# Side-chain substitutions in a nanobody directed at ribosomal protein L7ae

The target was 50S ribosomal protein L7ae: MSSSGNSSPSKNSFLPPKSRRRMRMTNKALSNLGMAMRAGKVITGDETVLKAVRQGKARLVLVAADASDNTKKKYRDKCSSYGVPLAEAFTRDSLGQALGKEERVIVAITDSGFANMIRGQLSQNTEVEYID

The starting nanobody, numbered sequentially along its chain, was: QVQLVESGGGLVQAGGSLRLSCVVSGSIDGIKIIGWYRQAPGKQRELVAAINDDDLTYYVDSVKGRFTISKDNAKKTVYLQMNSLKPEDTADYFCNLWEYLSKRPDVWGQGTQVTVSS

Backbone model:
Amino acid sequence: MSSSGNSSPSKNSFLPPKSRRRMRMTNKALSNLGMAMRAGKVITGDETVLKAVRQGKARLVLVAADASDNTKKKYRDKCSSYGVPLAEAFTRDSLGQALGKEERVIVAITDSGFANMIRGQLSQNTEVEYID
Amino acid sequence: QVQLVESGGGLVQAGGSLRLSCVVSGSIDGIKIIGWYRQAPGKQRELVAAINDDDLTYYVDSVKGRFTISKDNAKKTVYLQMNSLKPEDTADYFCNLWEYLSKRPDVWGQGTQVTVSS
């Protein structure tokens, strides 16, 4: 069962330091994605995101890390063709949650400020994860 | 239970300033975004400014350079300093708190009216 190493009966907020730090960086990026959504600076949906990439409106594209390899390749190729930054990050569930939506595979951030901030947080998150 | 209480609204002439305060009571454990929204009569509520736990800020374009969001963690208070006010800033201003990834719903304050006379 999902007995992950923290099944304490009492509600506990304790996490090992490394996993707590990794979760904090992930949560910061997702929190800022949620802020961008509330500010009207996020679009989602396959055709809508591809249109925004082609039109130069997308400043950063996020593809869920648990998306299929074919899906990831599709967006890598499209974003590379149009010079749009892409990150493969989060899960479909967490992307959806950050937007107050169901699962999402793909989102685009249309504001440079949010895009730069989230890119920076994802880069730090990756580096922290390797220090294990 | 988290509660938000706004204050600082009122009537001000165009070009004037107001500072809104949002006092947060209760405990918050997760990551959060605190924002100021406004709603003018007959309009949709819009996000005006927001601040997260890392003190990164967002402002809607119409208030950039005029409004400043800040917080005082010791007082559990978030401020919106509003300078160079214009009649189009007239609205009810609401404080909102959202804990990302928690099961808790958004928390809203009661609102404070800002009226800017020409």

All structures and binding outcomes were computational predictions, not experimental measurements.

## 1. Tyr58 to Arg

Binder Tyr58, in CDR2, rested against target Ala39 and Phe114. After its substitution with Arg, predicted binding deteriorated sharply, and the starting nanobody remained the parent sequence. The design could not be placed reliably on the target, perhaps because a flexible, charged side chain suited this nonpolar patch poorly.

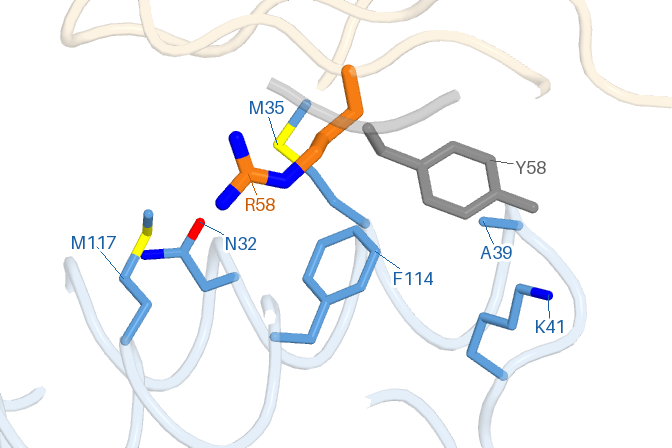
Tyr58 to Arg, with the old side chain in gray, the new in orange, and target residues including Ala39 and Phe114 in blue. Throughout, dashed lines are the polar contacts of just the one model drawn; a bond that most other predictions lack is treated as absent in the text.

## 2. Tyr58 to Ser

The same tyrosine, beside target Ala39 and Phe114, was replaced with Ser. As a result, computed affinity decreased, and the substitution was discarded. The binder shifted, and Ser58 retained contact only with Phe114, suggesting that a small polar group could not replace the ring's packing.

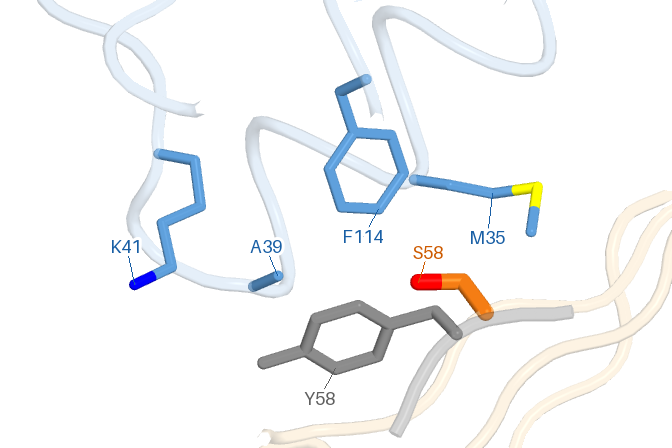
Tyr58 to Ser, with target Met35, Ala39, Lys41 and Phe114.

## 3. Trp98 to Val

Trp98 in CDR3, which lay against target Gly34, Arg38 and Ala98, was changed to Val. Due to this substitution, the modelled interaction was undermined, and Trp was kept. No reliable binding arrangement emerged; the broad indole ring was probably needed to span these helical residues.

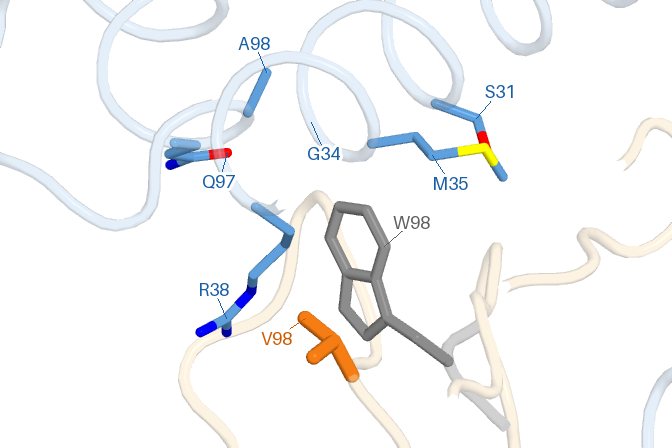
Trp98 to Val, with target residues including Gly34, Arg38 and Ala98.

## 4. Asp54 to Arg

Asp54 in CDR2 contacted target Lys28. Predicted binding after its substitution with Arg deteriorated greatly, leaving the parent sequence unchanged. The binder's placement became uncertain, so repulsion between arginine and the lysine was only a plausible explanation.

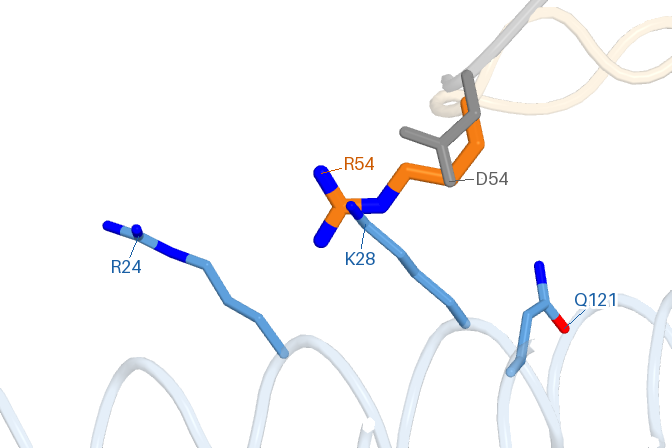
Asp54 to Arg, superimposed on the earlier design's pose, with target Arg24, Lys28 and Gln121.

## 5. Ile51 to Val

Ile51 in CDR2, which only grazed target Met35, was shortened to Val. Computed affinity held, and the substitution was not adopted. Although the binder shifted, Val51 met Met35 just as lightly, suggesting that the missing methyl group had contributed little.

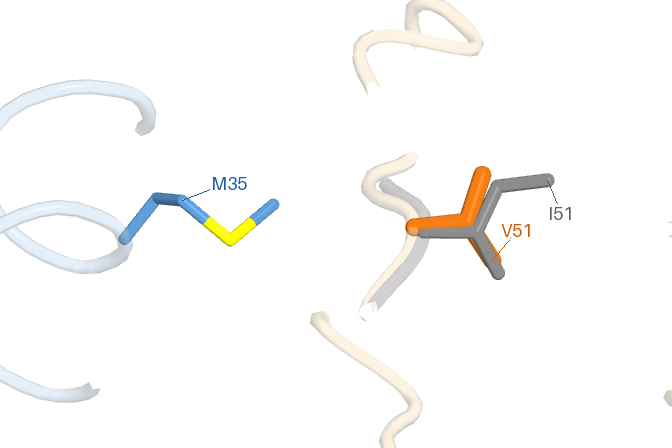
Ile51 to Val beside target Met35, with the old binder superimposed on the new pose.

## 6. Asn96 to Trp

Asn96 in CDR3, in marginal contact with target Arg38, was enlarged to Trp. The modelled interaction was essentially undisturbed, and the parent sequence stood. Trp96 did settle against Arg38, but this extra contact brought no evident benefit.

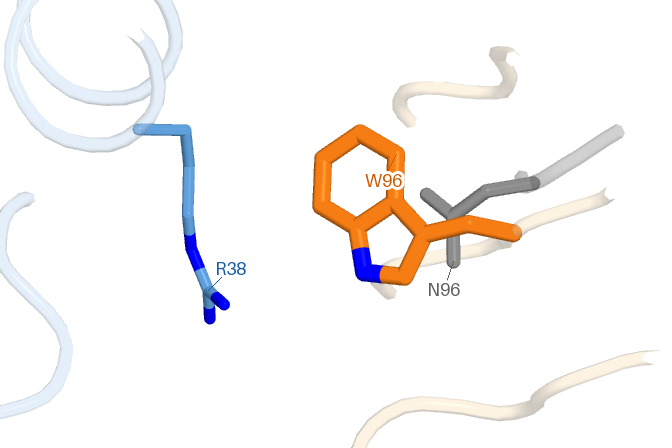
Asn96 to Trp, with target Arg38.

## 7. Trp98 to Glu

Binder Trp98, which covered target Gly34, Arg38 and Ala98, was replaced with Glu. Predicted binding deteriorated severely, and the design was set aside. No dependable complex was obtained. Although glutamate could in principle pair with Arg38, this result and that for valine suggested a need for a large aromatic surface.

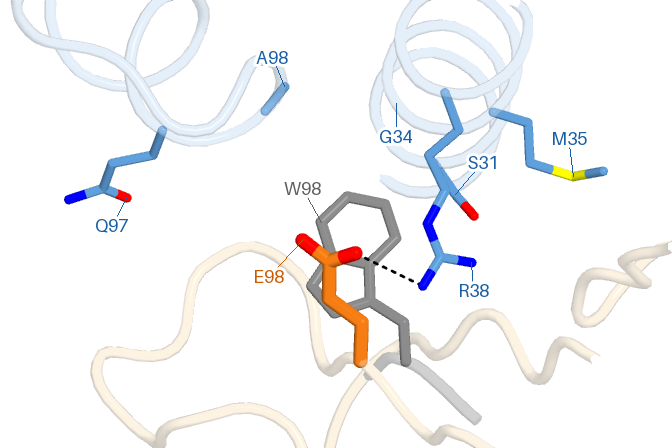
Trp98 to Glu, with target residues including Gly34, Arg38 and Ala98.

## 8. Leu56 to Asp

Leu56 in CDR2, which touched target Met117, was changed to Asp. As a result, computed affinity increased, and this design became the parent sequence. Asp56 stayed against Met117 while also contacting target Asn32 and forming a hydrogen bond to it. That polar pairing probably outweighed the loss of contact between binder Tyr100 and target Ala98.

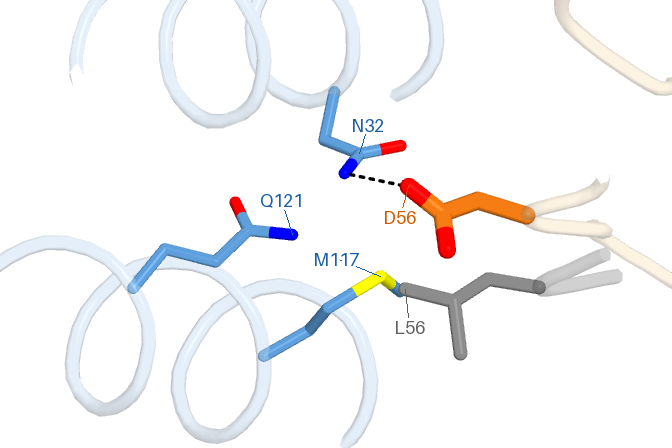
Leu56 to Asp, with target Asn32, Met117 and Gln121.

## 9. Tyr100 to Phe

Tyr100 in CDR3, which now leaned on target Ser31, was replaced with Phe. Due to this substitution, the modelled interaction was reinforced, and Phe100 was carried forward. Its ring reached target Leu30 and Ala98 as well as Ser31. Removing the hydroxyl presumably let it sit more comfortably among nonpolar neighbours.

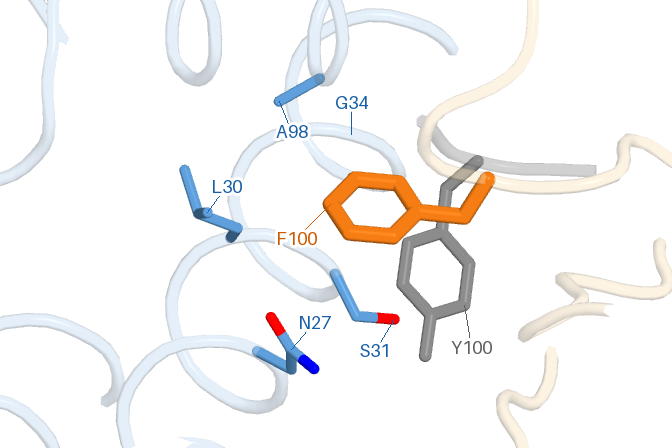
Tyr100 to Phe, with target residues including Leu30, Ser31 and Ala98.

## 10. Asp54 to Arg

In the updated parent sequence, binder Asp54 formed a salt bridge with target Arg24 and touched Lys28. Predicted binding after substitution with Arg deteriorated, so Asp was retained. Arg54 still met Lys28, but the bridge was gone. In both backgrounds, this basic patch appeared to prefer an acidic partner.

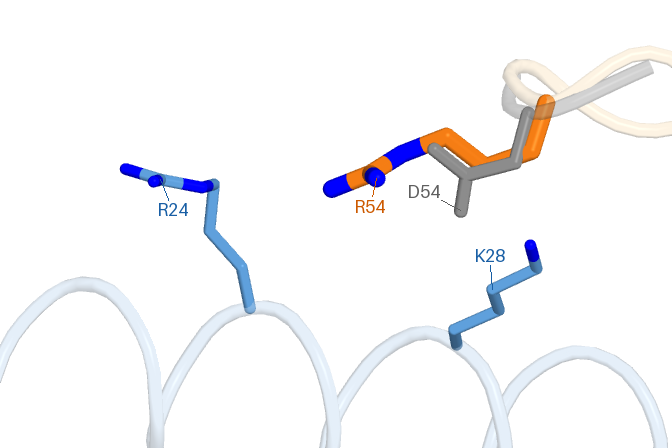
Asp54 to Arg, with target Arg24 and Lys28.

## 11. Asp106 to Ile

Asp106 in CDR3, the salt-bridge partner of target Arg38, was changed to Ile. Computed affinity consequently decreased, and the substitution was dropped. Ile106 scarcely reached the arginine, and the lost charge pairing was the likely cause.

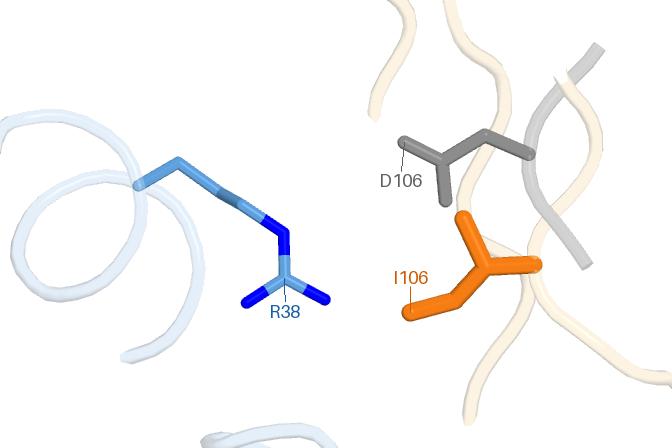
Asp106 to Ile, with target Arg38.

## 12. Tyr58 to Ile

Binder Tyr58, still against target Ala39 and Phe114, was replaced with Ile. The modelled interaction was thereby severely undermined, and Tyr was kept. Ile58 preserved both contacts and added target Met35, which binder Asn52 also gained, while binder Asp56 lost its packing against target Asn32. These contacts did not readily explain so large a decline, though a branched side chain may have fitted less well than a flat ring.

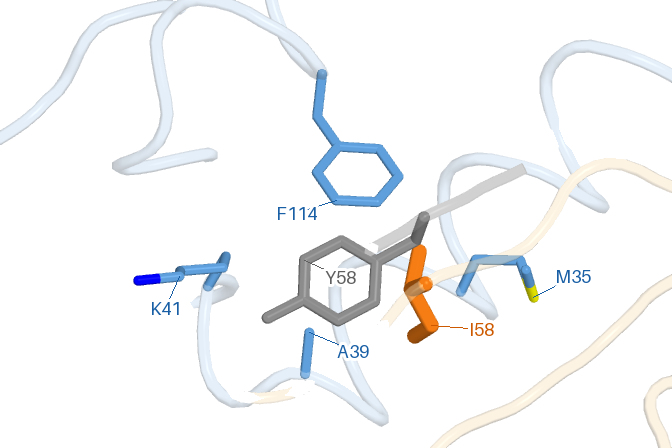
Tyr58 to Ile, with target Met35, Ala39, Lys41 and Phe114.

## 13. Lys103 to Gly

Lys103 in CDR3 had no persistent contact with the target. Predicted binding after its substitution with Gly remained comparable, and the parent sequence was retained. Gly103 likewise found no lasting partner, suggesting that the side chain mattered little in this background.

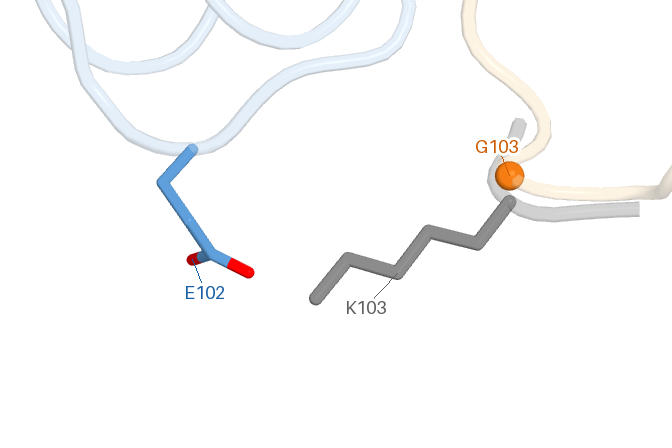
Lys103 to Gly, with target Glu102.

## 14. Tyr58 to Met

Binder Tyr58, on target Ala39 and Phe114, was exchanged for Met. As a result, computed affinity decreased, and the design was not kept. Met58 touched the same residues, so the contacts alone gave no explanation. Together with Arg, Ser and Ile, it suggested that tyrosine's particular shape mattered beyond hydrophobicity.

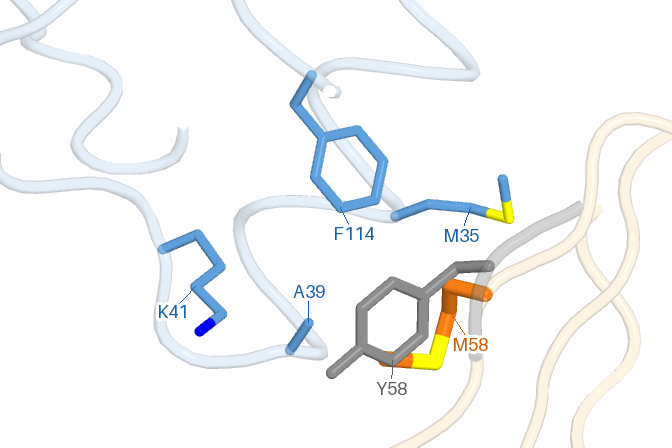
Tyr58 to Met, with target Met35, Ala39, Lys41 and Phe114.

## 15. Ser102 to Pro

Ser102 in CDR3, which lacked a stable target contact, was changed to Pro. Due to this substitution, the modelled interaction was reinforced, and Pro102 was adopted. It only brushed target Gln97, but binder Ile31 gained contact with target Ser31, binder Tyr58 reached target Met35, and binder Phe100 exchanged target Ser31 for Gln97. Proline restricts the backbone and may have helped indirectly by shaping the loop.

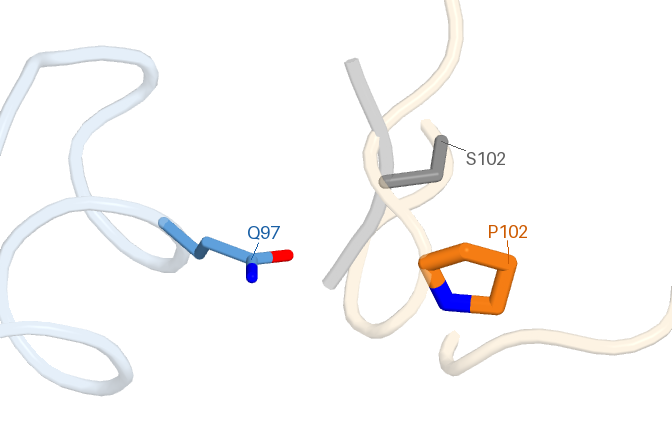
Ser102 to Pro, with target Gln97.

## What the predictions favored

The best design combined Leu56 to Asp, Tyr100 to Phe and Ser102 to Pro. Its interface was modelled with confidence, and its predicted binding was far better than that of the starting nanobody.

Its sequence was: QVQLVESGGGLVQAGGSLRLSCVVSGSIDGIKIIGWYRQAPGKQRELVAAINDDDDTYYVDSVKGRFTISKDNAKKTVYLQMNSLKPEDTADYFCNLWEFLPKRPDVWGQGTQVTVSS

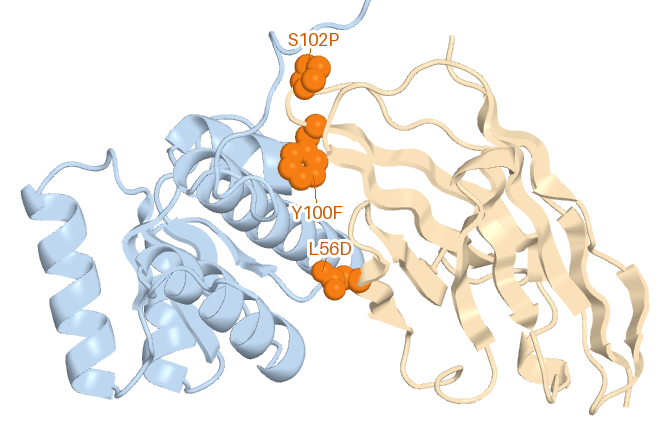
The final complex, with the target in pale blue, the binder in pale orange and the substituted side chains as orange spheres.

The predictions favored aromatic binder residues against the target's helices: Tyr58 on Met35, Ala39 and Phe114; Trp98 on Gly34, Arg38, Ala98 and Leu99; and Phe100 on Leu30, Gln97 and Ala98. Binder Ile31, Ile33, Leu47 and Ala50 added packing, and Asn52 added hydrogen bonds, although none of these was varied.

Around this core, they favored acidic binder residues: Asp54 near target Arg24 and Lys28, Asp56 hydrogen-bonded to target Asn32, and Asp106 paired with target Arg38. Proline was preferred to serine at binder position 102, where the flanking Leu101 and Lys103 made backbone hydrogen bonds to target Gln97.

The substitutions tried at binder positions 51, 96 and 103 made little predicted difference. The changes to avoid were nonaromatic replacements at 58 or 98, a positive charge at 54, and loss of the carboxylate at 106.